# Mutating an antibody against a Streptomyces cupin

A phenylalanine on one strand of the target meets both chains of the starting antibody, with a glutamate and an arginine close by. The target is a cupin domain-containing protein from Streptomyces, and the binder is an antibody Fv. All structures and binding outcomes here are computed predictions, not assay results.

Target sequence: MLPGFSVTSAHDVQATTLNGGLITVKTIKEATPQDPSVIQEYFMAPGADAGEDPHHEVEILYILEGDFHDGEQVWPAGSVISGQPGSVHYPSSASGCRFLAVFPNGMGEAA

Starting Fv: VH: EVQLVESGGGLVQPGGSLRLSCAASEFSIKNLSLSWVRQAPGKGLEWVSVIDSGGSTNYADSVKGRFTISRDNSKNTLYLQMNSLRAEDTGVYYCARELSGAFLYWGQGTLVTVSS VL: DIQMTQSPSSLSASVGDRVTITCQASQDISNYLNWYQQKPGKAPKLLIFDGDILFTGVPSRFSASGSGTDFTFTISSLQPEDIATYYCHQFYSSPLTFGQGTRLEIK

Predicted starting complex, target first:
């Protein structure tokens, strides 16, 4: 391992579930004192619906595979979606999707 | 609820052709990965073909050159054109929604019988 | 091609028994393995993906573990509705391949 570098594989991360099991989350990069950024990998099963999803910090989504519906339209794989603090979207997926959620400044304090 | 419904199976002689259809409802197949998986009578599952989100295709060696996977987004339908059919192609053909290697949702299947 | 070998090919067990099925890959596939259930006359259903993650709606009596080449699928307390054939499936590399299946029956 090169000095100053760390590596975490999503395959080694324990998943947690949300939305009654329809949403699976792996936190691949956790915040540290030196680096507040957080990276999560999401899996949305067919029919997953997160409802209203407000953001306290910048959130950047990268759609890896499948269809991601933001409440207004569908974004395919390869899409990058940037949400400013205070923005709201309504994530769902009819056919299922995977995406990364990146929080460059961390996720903020728990509500 | 999302549904996949296969059709177009039937009895055909060796060397013949069939086209299978898989109609999707409650979701769009555009830009999704979809596969055909088959099962010979009394046997296990065999992956046949995939069309990925970008439209690239791949095939099992046993069907390469004989089978063609395609989709028609306007009809929300996946197809499998099967040419030069052989007895060993006999089986139930399923279409499946694939996401990151997992077959999340399957149709009910359609039977293809290749026999003299 | 990566070959997937399931053991046993078939088994009979009583309601309430703990059932274990194993799957061995011909090379290291990390956790790129899924498990499917196929009831007689029906299409397969996804039970477990990415080696050990339970798909939505799947009862908690189902579980799986393993990484690399050796994988285990477990039903903690067999129920009558679990009569099926079970398949492992690797998605580490193309062509995607299934195990030969394990047929499970109730005594």
């Amino acid at each position: 391992m090169l000095p100053g570098f760390s590596v975490t594989s999503a395959h080694d991360v324990q998943a947690t579930t949300l939305n009654g099991g329809l949403i699976t989350v792996k936190t691949i990069k956790e915040a540290t004192p030196q680096d507040p950024s957080v990276i999560q990998e999401y899996f949305m099963a067919p029919g997953a619906d997160a409802g209203e999803d407000p953001h306290h910090e910048v959130e950047i989504l990268y759609i890896l595979e499948g269809d991601f519906h933001d409440g207004e339209q569908v974004w395919p794989a390869g899409s990058v979606i940037s949400g400013q603090p205070g923005s709201v979207h309504y994530p769902s997926s009819a056919s299922g999707c995977r995406f990364l959620a990146v929080f460059p400044n961390g996720m903020g304090e728990a509500a | 609820e999302v549904q996949l419904v296969e059709s177009g199976g039937g009895l055909v002689q060796p060397g013949g052709s069939l086209r299978l259809s898989c109609a999707a409802s409650e979701f769009s197949i555009k830009n999704l990965s979809l596969s055909w998986v088959r099962q010979a009578p009394g046997k296990g599952l065999e992956w046949v073909s995939v069309i990925d989100s970008g439209g690239s295709t791949n095939y099992a060696d046993s069907v390469k050159g004989r089978f063609t996977i395609s989709r028609d987004n306007s009809k929300n339908t996946l197809y499998l054109q099967m040419n030069s059919l052989r007895a060993e192609d006999t089986g139930v053909y399923y279409c499946a929604r694939e996401l990151s290697g997992a077959f999340l949702y399957w149709g009910q299947g359609t039977l293809v019988t290749v026999s003299s | 091609d990566i070959q997937m070998t399931q053991s046993p090919s078939s088994l009979s067990a009583s309601v309430g028994d703990r059932v274990t099925i194993t799957c061995q890959a011909s090379q290291d596939i990390s956790n790129y393995l899924n498990w499917y259930q196929q009831k007689p006359g029906k299409a397969p259903k996804l039970l477990i993906f990415d080696g050990d993650i339970l798909f939505t709606g799947v009862p908690s009596r189902f579980s799986a573990s393993g990484s690399g080449t050796d994988f285990t699928f477990t039903i903690s307390s067999l129920q009558p509705e679990d009569i099926a054939t079970y398949y492992c499936h690797q998605f580490y590399s193309s062509p995607l391949t299934f195990g030969q299946g394990t047929r499970l029956e109730i005594k």

H: and L: mark the antibody's heavy and light chains, each numbered sequentially, and unprefixed residues belong to the target. Each design is compared with its parent, the best design so far.

## H:Leu99Ile

H:Leu99 in CDR-H3 rests against Phe43, Glu65, Gly96 and Cys97. With isoleucine there, the binder is predicted to bind less readily. No reliable pose emerges, but branching nearer the backbone may fit this surface poorly. Leucine stays.

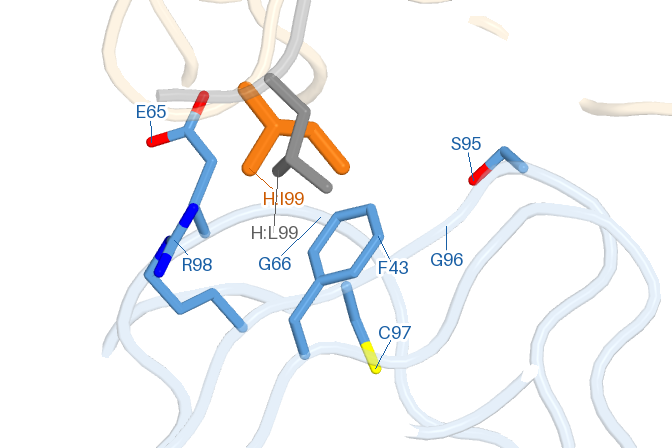
H:Leu99Ile near Phe43, Glu65 and Cys97, with the old side chain gray, the new one orange and target residues blue. In every panel, a dashed line is a polar contact in that particular model; only those that persist from model to model count as bonds in the text.

## L:Asp52Asn

L:Asp52 in CDR-L2 has no consistent contact with the target. The computed verdict is essentially unchanged binding. Asparagine makes no lasting contact either, so this charge seems to matter little. The parent is kept.

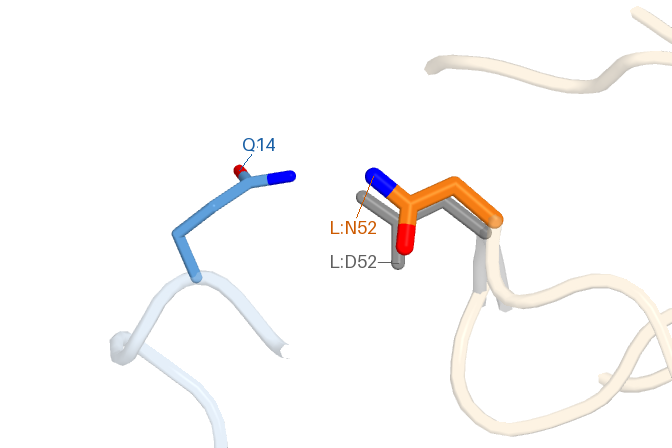
L:Asp52Asn with Gln14.

## H:Leu104Ile

H:Leu104 in CDR-H3 lies against Phe43 and Pro46. The mutation is predicted to be detrimental to binding and is dropped. Its pose is uncertain, but the two side chains are isomers, which suggests that shape matters beside Phe43.

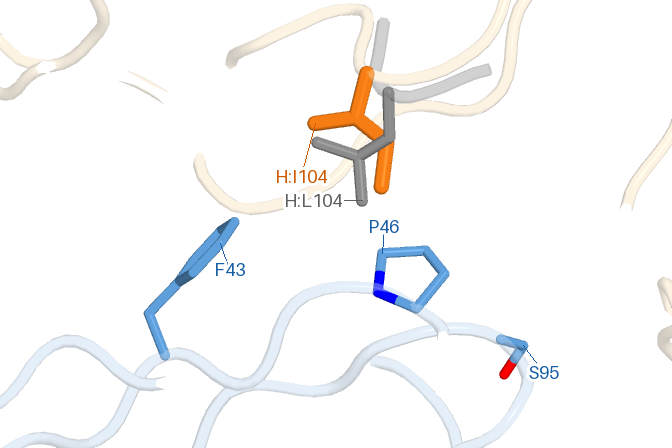
H:Leu104Ile with Phe43, Pro46 and Ser95.

## H:Leu32Phe

H:Leu32 in CDR-H1 touches the loop residue Gly66. Phenylalanine leaves the predicted hold on the target much looser, with no dependable pose. Glycine allows a close approach, perhaps leaving no room for a ring. Leucine stays.

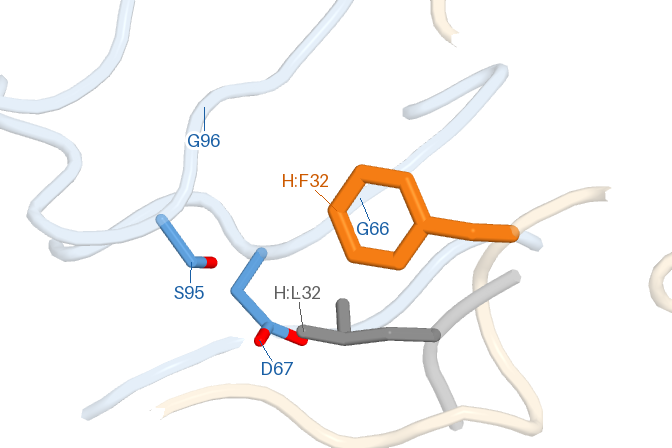
H:Leu32Phe with Gly66, Asp67, Ser95 and Gly96.

## H:Ala102Ile and L:Phe55Tyr

H:Ala102 in CDR-H3 makes no stable contact, while L:Phe55 in CDR-L2 leans on Phe43. With both mutations, the binder is predicted to bind more readily, and this becomes the parent.

The tyrosine keeps Phe43 and also reaches Ala45. The isoleucine grazes Arg98, while H:Ser100 loses its hydrogen bond and packing with that arginine. Broader packing may outweigh this loss, though neither mutation can be credited alone.

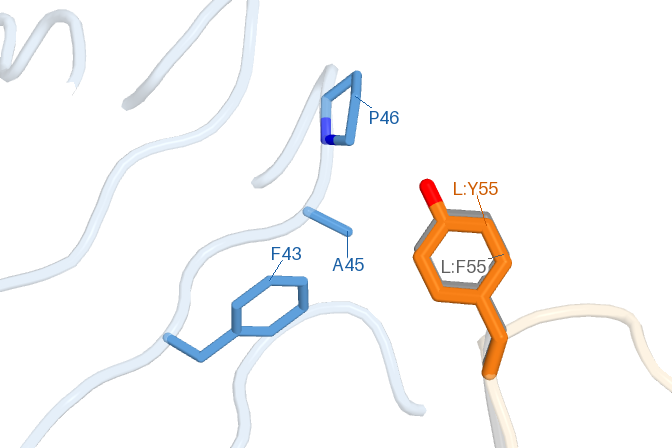
L:Phe55Tyr with Phe43, Ala45 and Pro46.

## L:Tyr55Leu

L:Tyr55 now spans Phe43 and Ala45. The computed verdict on leucine is sharply reduced binding. The model cannot place this variant with confidence, but a flat ring probably covers the patch better than a shorter, branched chain. Tyrosine stays.

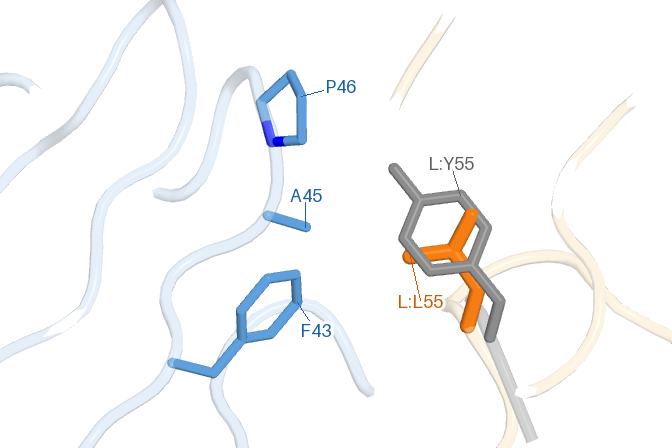
L:Tyr55Leu with Phe43, Ala45 and Pro46.

## L:Asn31Gly

L:Asn31 in CDR-L1 packs against the helical residue His11 and hydrogen-bonds to it, including to its backbone. Glycine is predicted to be beneficial for binding and is carried forward.

It only brushes His11, so the contacts do not explain the gain. Glycine may let the loop relax, or avoid the cost of stripping water from a polar side chain.

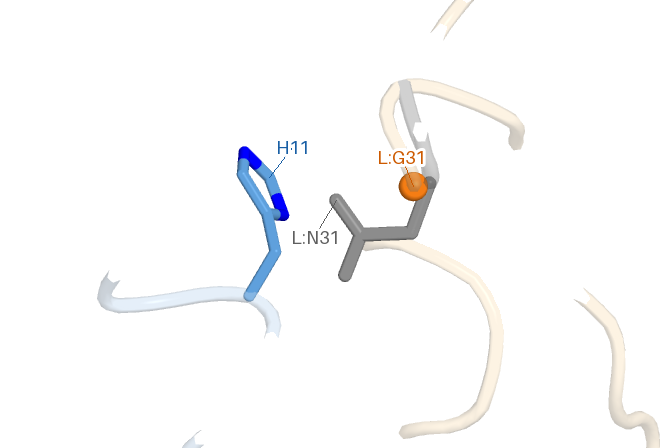
L:Asn31Gly with His11.

## L:Ser30Ile and L:Tyr55His

L:Ser30 in CDR-L1 skims His11, and L:Tyr55 covers Phe43 and Ala45. The pair leaves the predicted hold looser and is discarded.

Isoleucine packs against His11, but the new histidine loses Phe43 and scarcely reaches Ala45. Its smaller, more polar ring is a plausible cause, although the two effects cannot be separated.

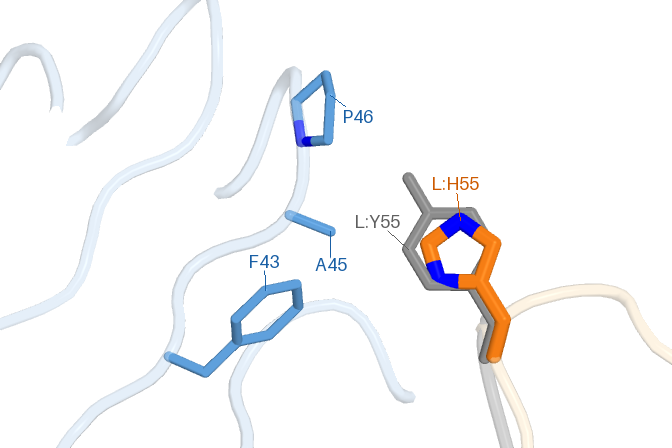
L:Tyr55His with Phe43, Ala45 and Pro46.

## H:Asn31Ser and L:Gly31Asn

H:Asn31 in CDR-H1 rests on Pro76, while L:Gly31 just touches His11. With both mutations, the binder is expected to bind less readily, so the parent stands.

The serine loses Pro76, and the restored asparagine again packs and hydrogen-bonds with His11. The result agrees with the earlier preference for glycine, but the lost proline contact could also contribute.

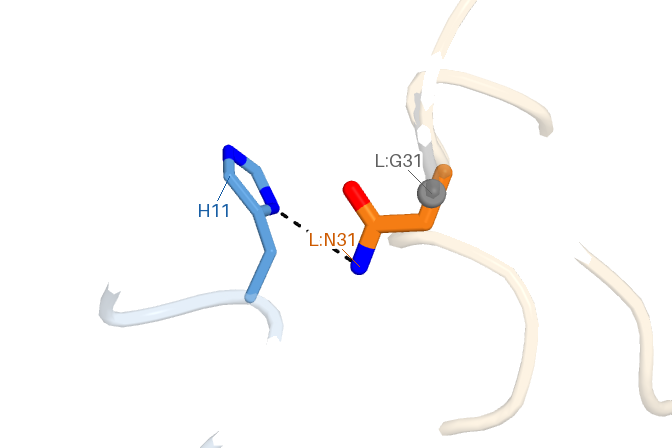
L:Gly31Asn with His11.

## H:Glu98Asp

H:Glu98 in CDR-H3 makes only glancing contact with Glu65. The computed verdict on aspartate is improved binding, making this the new parent.

Aspartate touches Glu65 just as lightly, but H:Tyr105 gains a hydrogen bond to the Ser95 backbone. The benefit may be indirect, with the shorter acid letting the loop settle differently.

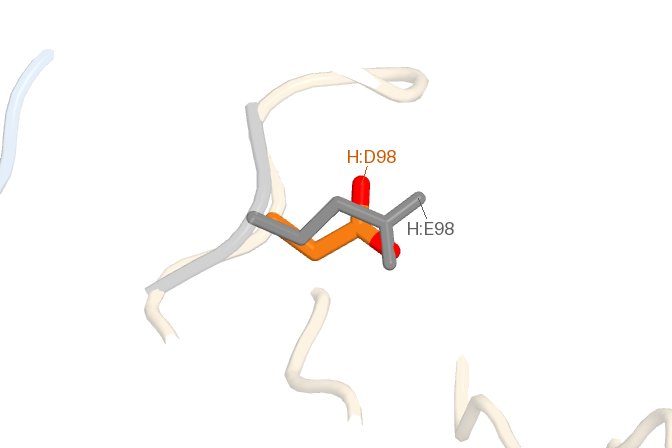
H:Glu98Asp, with no target residue near enough to be drawn.

## L:Gly31Glu

L:Gly31 has minimal contact with His11. Glutamate is predicted to be detrimental to binding, and glycine stays.

The glutamate packs against His11 and hydrogen-bonds to its backbone, while L:Ile53 loses Ala15. As with asparagine, a polar side chain here seems to cost more than its contacts return, possibly by shifting the light chain.

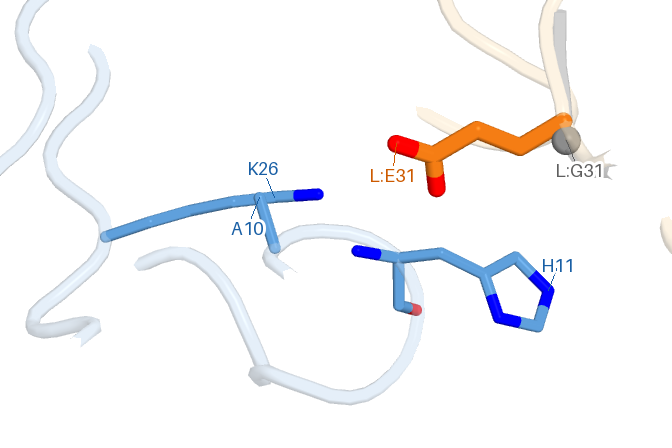
L:Gly31Glu with Ala10, His11 and Lys26.

## L:Asp50Gly

L:Asp50 in CDR-L2 forms a salt bridge with Arg98. Glycine leaves the predicted hold far looser and is rejected. No trustworthy pose results, but removing the carboxylate probably deprives Arg98 of an important charge partner.

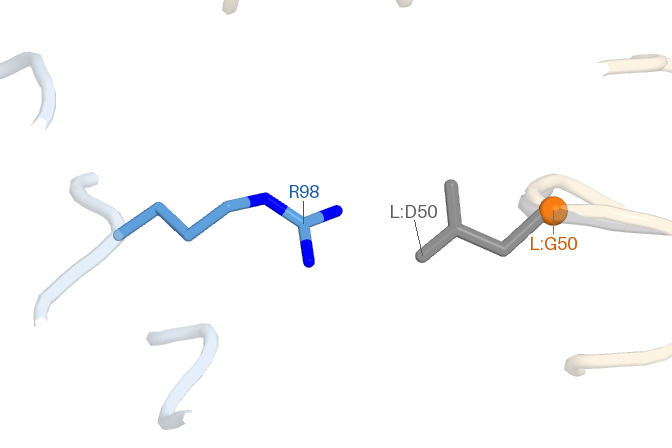
L:Asp50Gly, laid onto the parent's pose, with Arg98.

## L:Phe49Leu and L:Asp50Tyr

The framework residue L:Phe49 sits against Phe43, and L:Asp50 pairs with Arg98. With both replaced, the binder is predicted to bind much less readily, and the parent is retained.

The pose is unresolved. Losing the acid could suffice, as the glycine variant suggests, so the cost of losing the phenylalanine remains unknown.

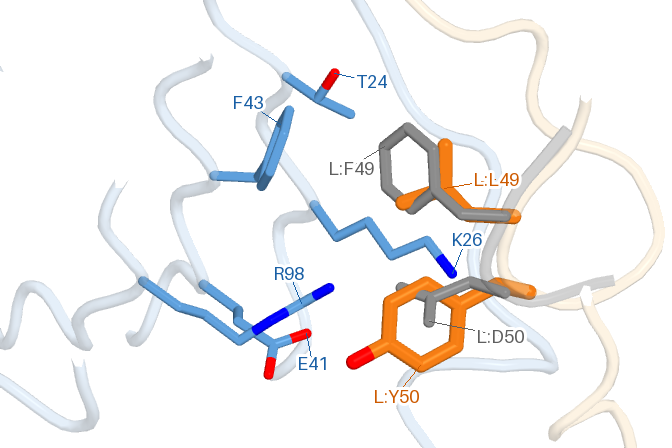
L:Phe49Leu and L:Asp50Tyr, laid onto the parent's pose, with Phe43, Arg98 and neighboring target residues.

## H:Arg97Asn

H:Arg97 in CDR-H3 forms a salt bridge with Glu65 and hydrogen-bonds to the Ser95 side chain and the Ser95 and Gly96 backbone. The computed verdict on asparagine is greatly reduced binding, so arginine stays.

Asparagine keeps only the Ser95 backbone bond, and H:Tyr105 loses its own. New contacts from H:Leu32 to Ser95, H:Ser33 to Glu65 and H:Leu99 to Gly96 do not compensate. A short, neutral amide apparently cannot replace arginine's reach, charge and multiple donors.

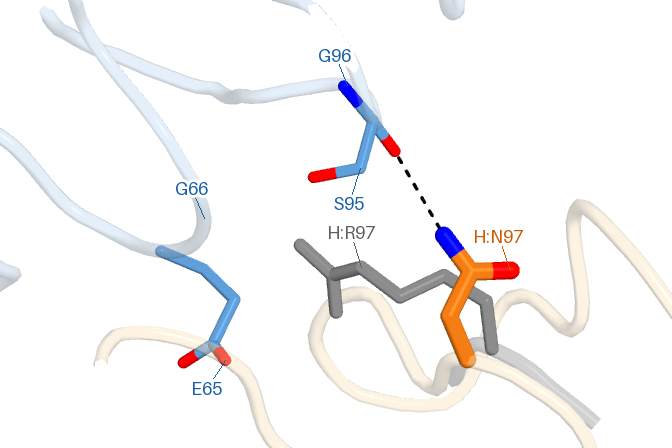
H:Arg97Asn with Glu65, Gly66, Ser95 and Gly96.

## H:Phe27Ile and L:Tyr55Gly

H:Phe27 in CDR-H1 lies against Ser95, and L:Tyr55 against Phe43 and Ala45. The pair is predicted to be strongly detrimental to binding and is dropped.

There is no credible pose to inspect. Losing the tyrosine ring fits the earlier leucine result, but the heavy-chain mutation may share responsibility.

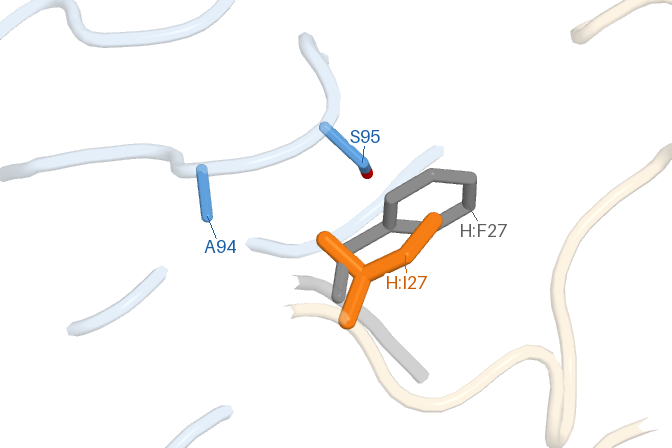
H:Phe27Ile with Ala94 and Ser95.

## What this target wants from a binder

The best design carries H:Glu98Asp, H:Ala102Ile, L:Asn31Gly and L:Phe55Tyr. It is predicted to bind far better than the starting antibody, and its modelled interface is moderately confident.

Final Fv: VH: EVQLVESGGGLVQPGGSLRLSCAASEFSIKNLSLSWVRQAPGKGLEWVSVIDSGGSTNYADSVKGRFTISRDNSKNTLYLQMNSLRAEDTGVYYCARDLSGIFLYWGQGTLVTVSS VL: DIQMTQSPSSLSASVGDRVTITCQASQDISGYLNWYQQKPGKAPKLLIFDGDILYTGVPSRFSASGSGTDFTFTISSLQPEDIATYYCHQFYSSPLTFGQGTRLEIK

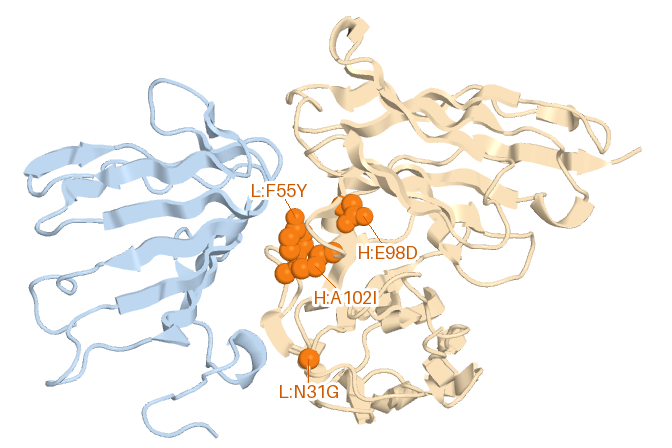
The final complex, with the target pale blue, the binder pale orange and the mutated side chains as orange spheres.

The predictions favor a closely fitted hydrophobic cover for Phe43: leucine at H:99 and H:104, and a large aromatic ring at L:55, where tyrosine also reaches Ala45. L:Phe49 and H:Ile102 are present too, though neither was tested alone.

They also favor complementary charges, with H:Arg97 engaging Glu65 and the Ser95–Gly96 loop, and L:Asp50 pairing with Arg98. Smaller residues suit two positions with little direct contact: aspartate at H:98 and glycine at L:31.

The predictions argue against breaking either salt bridge, swapping the CDR-H3 leucines for isoleucine, putting phenylalanine at H:32 or removing the ring at L:55. They also disfavor asparagine or glutamate at L:31, even though both add hydrogen bonds to His11.